# Side-chain requirements of a nanobody designed against HypA

A site built from exposed strands and a neighbouring helix poses a mixed chemical problem: a binder must cover nonpolar side chains while compensating the backbone groups and charges it removes from water. The target here was such a surface on the hydrogenase maturation factor HypA from Eubacteriales. All structures and binding outcomes were computed rather than measured.

Target sequence: MHEVSIMESTMNIISEKARENDLKVISKITIKIGELSGVMPDALTFAFNSLSRGTIAEGAEFLIERVDATAMCDECGIIFEIDHFNKLCPKCNKFSANILSGYELYVNTIEGE

Starting nanobody: QVQLQESGGGLVQAGSSLRLACAATGSISSFDNIGWYRQAPGKQRGMVAIILSSGRTGYADSVKGRFTISRDNAKNTVYLQMNSLKPEDTATYYCHAKYGGGGGIIGERYDYWGQGTQVTVSS

In silico complex, binder last:
Amino acid sequence: MHEVSIMESTMNIISEKARENDLKVISKITIKIGELSGVMPDALTFAFNSLSRGTIAEGAEFLIERVDATAMCDECGIIFEIDHFNKLCPKCNKFSANILSGYELYVNTIEGE
Amino acid sequence: QVQLQESGGGLVQAGSSLRLACAATGSISSFDNIGWYRQAPGKQRGMVAIILSSGRTGYADSVKGRFTISRDNAKNTVYLQMNSLKPEDTATYYCHAKYGGGGGIIGERYDYWGQGTQVTVSS
């Protein structure tokens, strides 16, 4: 499962961050997920609950922060919001390849003691 | 650990100019993009201007033609030149920098925010 594999990698990042900051227990984890990433929040949360058992992250609050998708027009330089279906510049009505945000997938913060 | 420090805000009359600066503790050429966001009371934080690692720039429609983003790699600083200021430009302005892209692989990449600088434009 794609989200399980993502969570395996996430647990490694979390463990390394905990060691770097001398954390004994993790109480809160925030993940940034872009609208265009294709990651399903519920599946990722399920994977966290399964893979965190027996670790210092067990029982931690697991929060997903969504990142809106945005682009920059090649022709006029306007920044605008996009989604999976509509990536056309509202001024030029042309397709833009310059995606500024929406593909995010990273550990934003961890908190603990 | 990257830190961003904004400066150059203030209280000005409509029609005036201001130049914001965002100084970084790391090399600004390492970011995928760096730029400015703003937030007025009761509103969502929104993109204002972005400069890509390639040097290409983009602007929100409401500021295009009045604001210019630039960078000085030697000084590790990004600037926002704000001309013809309007009362609706009143906001806290935040510098934001972002490493990397998505690509379906989770990482430790962080986006980084400054503490903000207030710009107030009176009528």
């Amino acid at each position: 499962m794609h989200e399980v594999s993502i969570m395996e990698s996430t647990m490694n990042i979390i463990s390394e961050k905990a060691r770097e900051n001398d954390l004994k227990v993790i109480s809160k984890i925030t993940i940034k997920i872009g609208e265009l990433s294709g990651v399903m929040p519920d599946a990722l949360t399920f994977a966290f609950n399964s893979l965190s058992r027996g670790t210092i992250a067990e029982g931690a609050e697991f929060l997903i922060e969504r990142v809106d998708a945005t682009a920059m027009c090649d022709e006029c330089g306007i920044i605008f919001e996009i989604d999976h279906f509509n990536k056309l510049c509202p001024k030029c009505n042309k397709f833009s390849a310059n995606i500024l945000s929406g593909y995010e997938l990273y550990v934003n913060t961890i908190e603990g003691e | 650990q990257v830190q961003l420090q904004e400066s150059g805000g203030g209280l000005v009359q409509a029609g005036s100019s201001l130049r914001l600066a965002c100084a970084a503790t790391g090399s600004i050429s390492s970011f995928d993009n760096i730029g400015w966001y703003r937030q007025a009371p009761g509103k969502q934080r929104g993109m204002v201007a972005i400069i890509l690692s390639s040097g290409r720039t983009g602007y929100a429609d409401s500021v295009k033609g009045r604001f210019t983003i630039s960078r000085d790699n030697a000084k590790n600083t990004v600037y926002l030149q704000m001309n013809s200021l309007k009362p609706e430009d009143t906001a806290t302005y935040y510098c934001h920098a972002k490493y990397g892209g998505g690509g379906g692989i989770i990482g430790e990449r962080y986006d980084y925010w400054g503490q903000g600088t207030q710009v107030t434009v009176s009528s």

Numbering is sequential along each chain, not by an antibody scheme, and residues belong to the binder unless assigned to the target. In the starting model, CDR2 and nearby framework residues covered target Met72, Ile79 and Leu100, while CDR3 ran along target Leu105 to Val107 and reached the helix.

## Trial 1: N33Y and D111Y

Predicted affinity for the N33Y/D111Y variant went down. Asn33 in CDR1 had grazed target Leu100, and Asp111 in CDR3 had hydrogen-bonded to target Tyr106. The variant could not be placed reliably, so the effect of either added ring remained unknown.

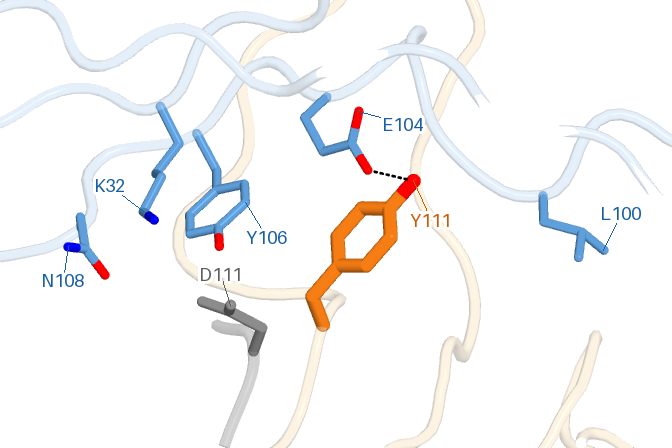
D111Y near target Lys32, Glu104 and Tyr106, with the old side chain gray, the new one orange and target residues blue. Here and below, any dashes link polar atoms that lie close in one sampled model; some don't hold up in repeat predictions, and the text doesn't count them.

## Trial 2: G58S and I106M

When G58S and I106M were introduced, predicted binding declined. Gly58 in CDR2 had lightly touched target Met72, Gly77 and Ile79. Ile106 in CDR3 had nestled between helix and strands, against target Ile6, Ser9, Thr10, Ile31 and Leu105 to Val107. Flexible methionine may suit this largely nonpolar pocket less well, although no dependable pose was available to show it.

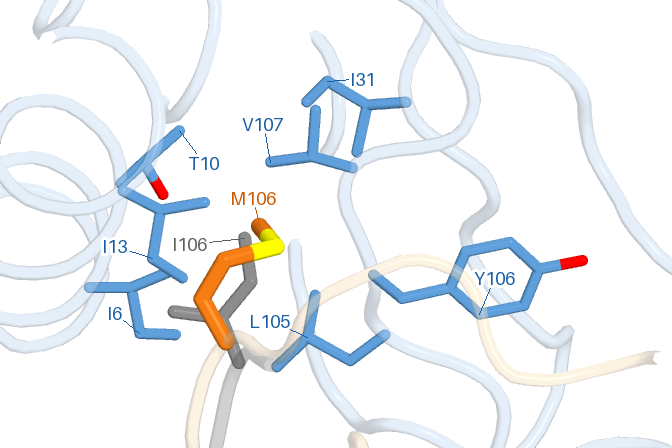
I106M among target Ile6, Thr10, Ile31 and Leu105.

## Trial 3: S53I and K98A

Computationally, the binder carrying S53I and K98A bound far less favorably than the running best. Ser53 in CDR2 had made no persistent contact, whereas Lys98 in CDR3 had formed a salt bridge with target Glu104 and a hydrogen bond to the backbone of target Leu100. Alanine's methyl group can do neither, making it the likelier cause, though the variant's placement was uncertain.

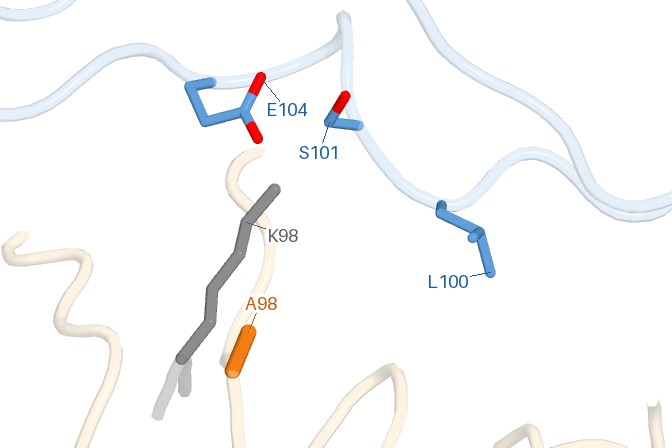
K98A beside target Leu100, Ser101 and Glu104.

## Trial 4: Y110F and D111T

Y110F with D111T was predicted to be unfavorable. In CDR3, Tyr110 had brushed target Tyr106, the hydrogen-bond partner of Asp111. The substitutions removed a phenolic hydroxyl and a carboxylate, but without a reliable complex their consequences could not be traced.

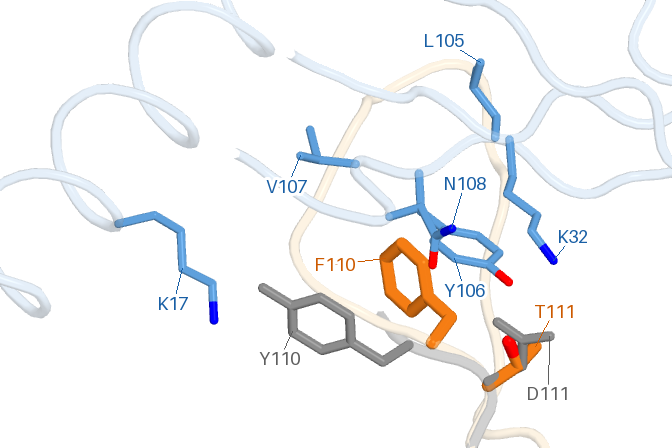
Y110F and D111T, laid onto the earlier pose, near target Leu105, Tyr106 and Val107.

## Trial 5: I50V and G104S

Predicted affinity for the I50V/G104S variant went up, and it became the running best. The smaller Val50 in CDR2 preserved packing against target Ile79 and Leu100. Ser104 in CDR3 kept glycine's light contact with target Leu105 and also skimmed target His2 and Ile6, while Gly103 gained a backbone hydrogen bond with target Tyr103. Serine may have steadied this glycine-rich loop, but valine could also have contributed.

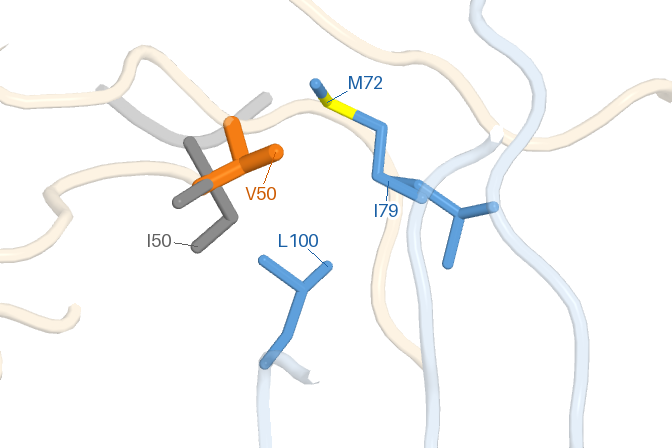
I50V beside target Met72, Ile79 and Leu100.

## Trial 6: G58S and D111T

With G58S and D111T in the running best, predicted binding declined sharply. No trustworthy pose emerged. Serine may have crowded target Met72 and Ile79, and threonine may have failed to replace aspartate's bond to target Tyr106, but neither was tested alone.

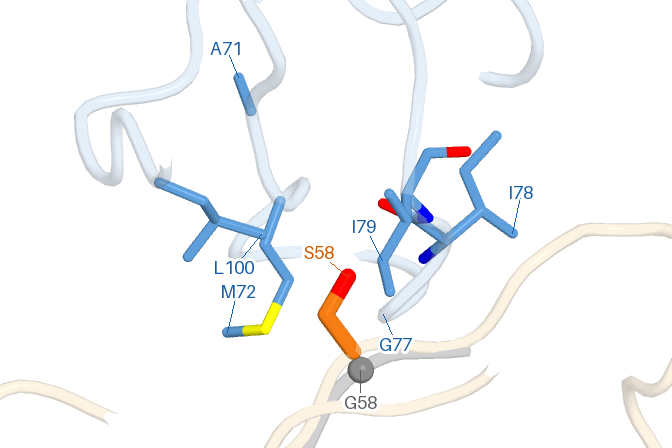
G58S, laid onto the earlier pose, near target Met72, Gly77 and Ile79.

## Trial 7: T57V and G103Y

The binder carrying T57V and G103Y was computed to bind much less favorably than the running best. Thr57 in CDR2 had only grazed target Met72 and Gly77, while Gly103 had paired with the backbone of target Tyr103. The loop may need glycine's conformational freedom, although the variant's binding geometry was unresolved.

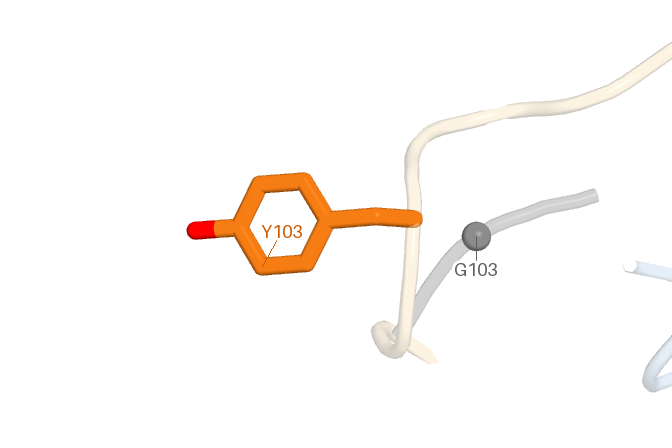
G103Y, with no target residue near enough to be drawn.

## Trial 8: I105V and D111E

I105V with D111E was predicted to be favorable, and both were carried forward. Val105 in CDR3, like isoleucine, scarcely met target Leu105. Glu111 retained the hydrogen bond to target Tyr106 and now also packed against it. The extra methylene plausibly outweighed a close approach to the like-charged target Glu104, along with the loss of Gly103's backbone bond and of framework Lys64's packing against target Ile78.

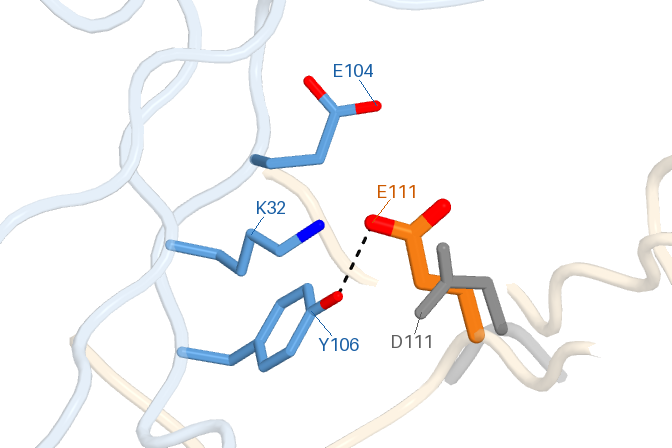
D111E among target Lys32, Glu104 and Tyr106.

## Trial 9: G58A and Y59F

Predicted affinity for the G58A/Y59F variant fell steeply. Ala58 pressed against target Met72 and Ile79, but its CDR2 neighbour Phe59 lost the backbone hydrogen bonds that tyrosine had made with target Gly77 and Ile79. Because those bonds did not involve the hydroxyl, the added methyl may have pushed the backbones apart, consistent with both G58S results.

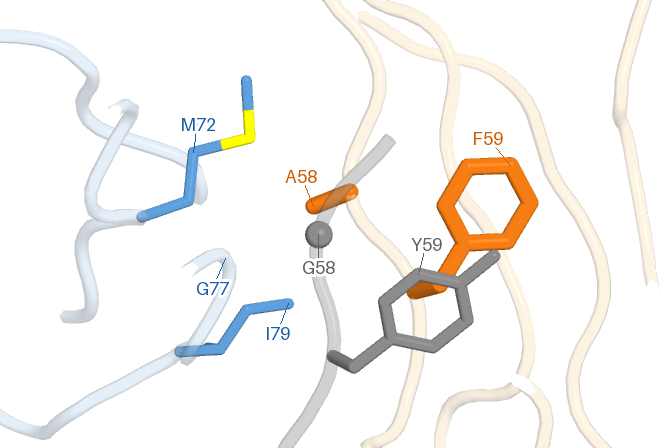
G58A and Y59F beside target Met72, Gly77 and Ile79.

## Trial 10: S104N and E111F

When S104N and E111F were introduced, modelled binding weakened greatly. Asn104 gained packing and a hydrogen bond with target His2. Phe111 still lay against target Tyr106 but could not hydrogen-bond to it, suggesting that packing alone was a poor replacement for the carboxylate.

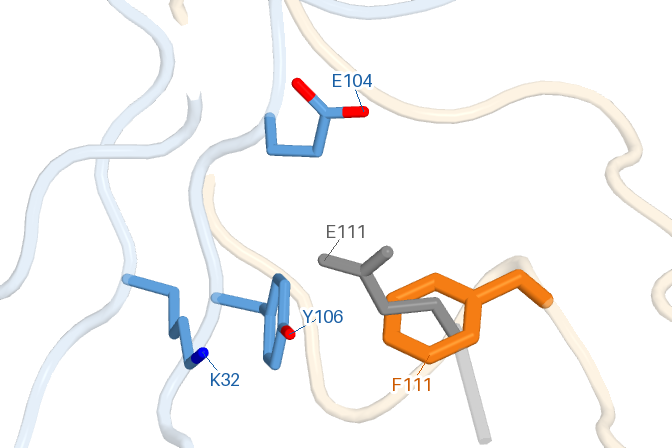
E111F among target Lys32, Glu104 and Tyr106.

## Trial 11: G107T and Y110I

Computationally, the binder carrying G107T and Y110I bound more favorably than the running best and replaced it. Thr107 in CDR3 maintained the backbone hydrogen bonds with target Leu105 and Val107. Ile110 stayed against target Tyr106, giving up contacts that tyrosine had by then made with target Glu104 and Leu105, and Lys64 regained packing against target Gly77 and Ile78. Both new residues are β-branched and may have favored an extended strand.

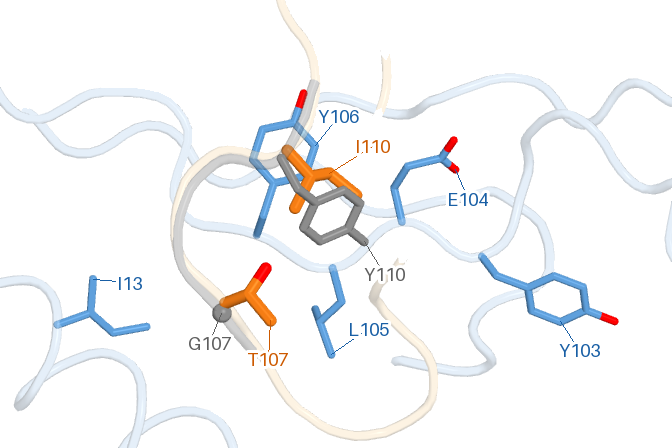
G107T and Y110I near target Ile13, Glu104, Leu105 and Tyr106.

## Trial 12: R56Y and R109N

The predicted effect of R56Y with R109N was unfavorable. In CDR2, Tyr56 rested against target Asp74, whereas arginine had covered target Met72. In CDR3, Asn109 kept contact with target Tyr106 and Val107 but lost arginine's hydrogen bonds to target Asn108, perhaps for lack of reach. Glu108 also lost its salt bridge with target Lys17.

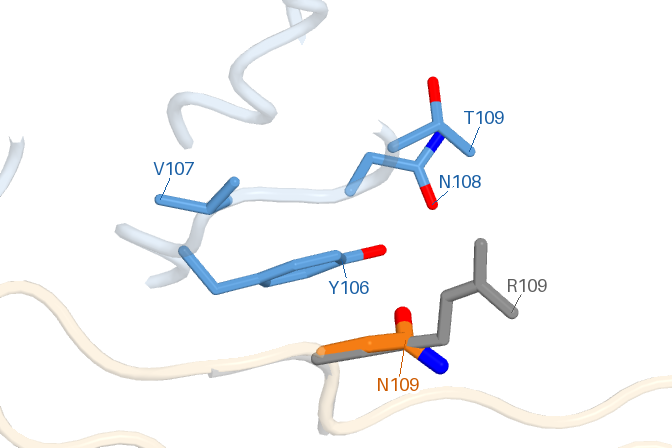
R109N alongside target Tyr106, Val107, Asn108 and Thr109.

## Trial 13: K98Y and G103Y

Predicted affinity for the K98Y/G103Y variant dropped sharply. Tyr98 leaned on target Glu104 without lysine's salt bridge or its bond to target Leu100. The binder's new Tyr103 met target Tyr103 but lost the backbone bond. Aromatic packing apparently could not replace these polar interactions, even with a new salt bridge from Glu111 to target Lys32.

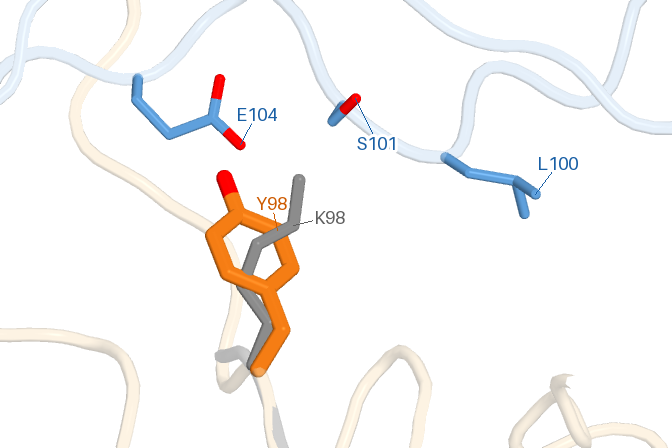
K98Y beside target Leu100, Ser101 and Glu104.

## Trial 14: G103N and I106L

Introducing G103N and I106L greatly reduced predicted binding. Asn103 lost the backbone bond with target Tyr103. Leu106 reached target Ile13 but relinquished target Ile6, Thr10, Ile31 and Val107, and Arg109 lost its backbone bond with target Val107. Since leucine and isoleucine are isomers, the pocket may select for shape as well as hydrophobicity.

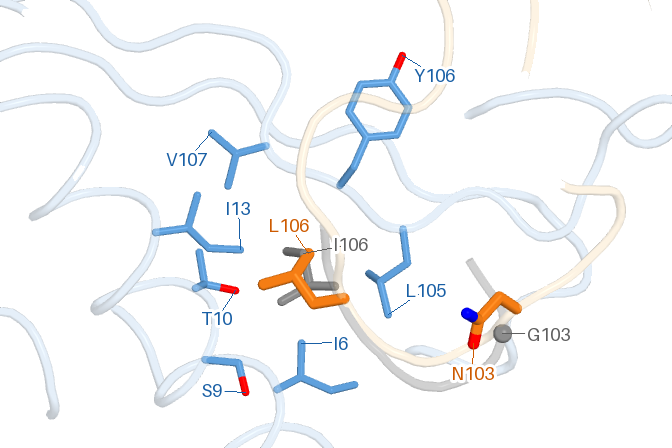
I106L and G103N, with target Ile6, Thr10, Ile13 and Leu105.

## Trial 15: N33S and E108S

The binder carrying N33S and E108S was computed to bind comparably to the running best, which was retained. Ser33 had no lasting contact, and Ser108 in CDR3 gave up the salt bridge with target Lys17. That ion pair thus seemed dispensable, perhaps because it barely repaid the cost of desolvation.

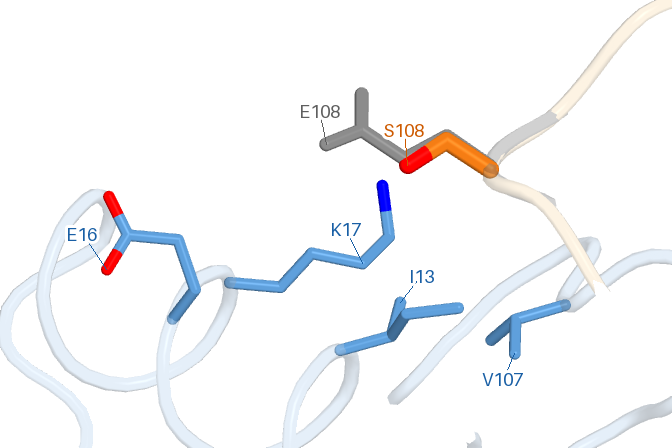
E108S near target Ile13, Glu16, Lys17 and Val107.

## Trial 16: K98Q and S104G

K98Q with S104G was unfavorable in the prediction. Neutral Gln98 hydrogen-bonded to target Glu104 but lacked the salt bridge and the bond to target Leu100. The reversion to Gly104 removed a faint contact with target Ile6, so lost charge, a looser loop or both may have been responsible.

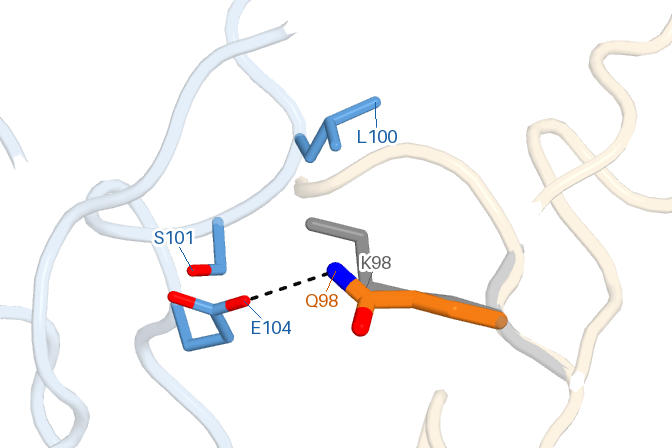
K98Q beside target Leu100, Ser101 and Glu104.

## Trial 17: Y59R and I106D

Predicted affinity for the Y59R/I106D variant went down. Arg59 preserved the backbone pairing and bonded to the backbone of target Cys76, while Lys64 lost its contacts there. Asp106 scarcely engaged the pocket, probably because burying a carboxylate is costly. Val105 now packed against target Ile13 and Leu105, which may have cushioned the loss.

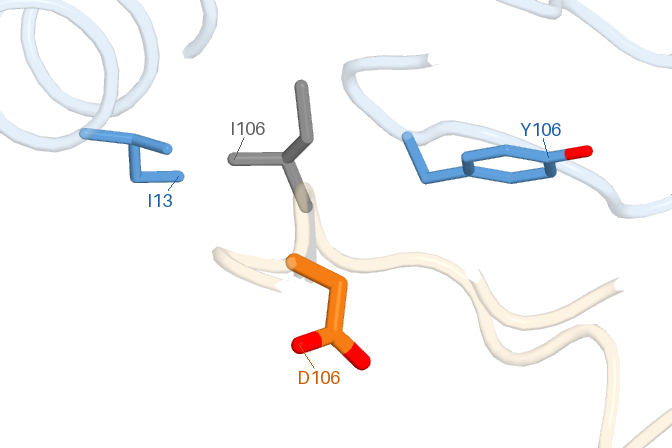
I106D near target Ile13 and Tyr106, with the old binder laid onto the new pose.

## Trial 18: V50I and R109Y

When V50I and R109Y were introduced, predicted binding declined steeply. The restored Ile50 packed against target Ile79 but no longer target Leu100. Tyr109 lay against target Glu104 and Tyr106 without arginine's hydrogen bonds to target Val107 and Asn108. Together with R109N, this suggested that arginine's polar network mattered.

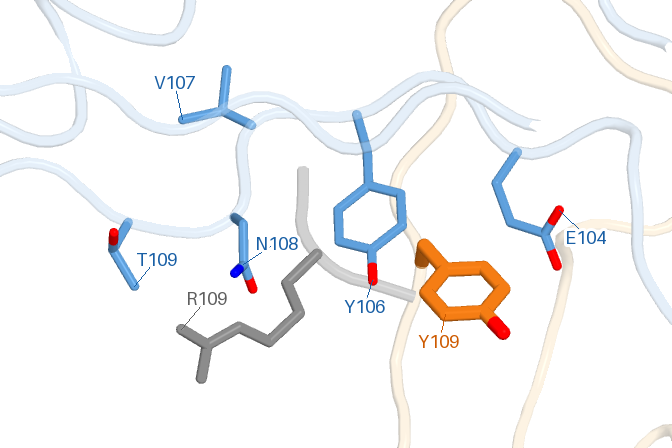
R109Y alongside target Glu104, Tyr106, Val107 and Asn108.

## Trial 19: N33S and G102L

Computationally, the binder carrying N33S and G102L bound about as well as the running best and was not adopted. Asn33 had skimmed target Leu100, and Gly102 in CDR3 had brushed target Tyr103 and Leu105. Neither replacement held a contact, suggesting that those touches contributed little.

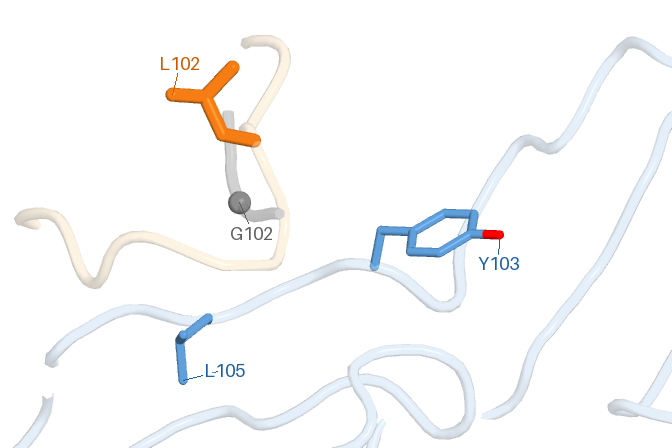
G102L near target Tyr103 and Leu105.

## The design carrying I50V, G104S, I105V, G107T, Y110I and D111E

The best design overall came from trial 11. Its interface was modelled with confidence, and its predicted binding was far better than that of the starting nanobody.

Final sequence: QVQLQESGGGLVQAGSSLRLACAATGSISSFDNIGWYRQAPGKQRGMVAVILSSGRTGYADSVKGRFTISRDNAKNTVYLQMNSLKPEDTATYYCHAKYGGGGSVITERIEYWGQGTQVTVSS

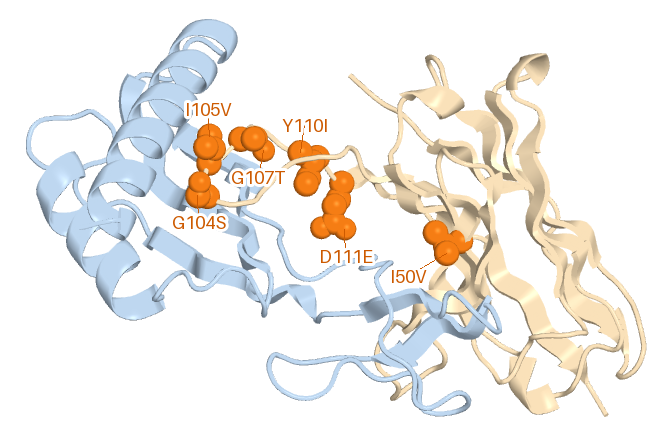
The final complex, with the target pale blue, the binder pale orange and side chains that differ from the start as orange spheres.

## What the predictions favor against HypA

Because substitutions came in pairs, preferences at single positions remain inferences. The predictions favored backbone pairing at two places: Tyr59 with target Gly77 and Ile79, and Thr107 and Arg109 with the target strand at Leu105 to Val107. Branched nonpolar side chains supported it, with Ile106 filling the pocket beside the helix, Val50 joining Met47 over target Ile79 and Leu100, and Ile110 covering target Tyr106.

The favored polar side chains were long: Lys98 for target Glu104 and the backbone of target Leu100, Arg109 for target Asn108, and Glu111 for target Tyr106. Serine was tolerated at binder positions 33 and 108, as was leucine at 102. The predictions argued against adding side chains at Gly58 or Gly103, reshaping or charging Ile106, and exchanging the charged groups at 98, 109 and 111 for aromatic rings or shorter neutral side chains.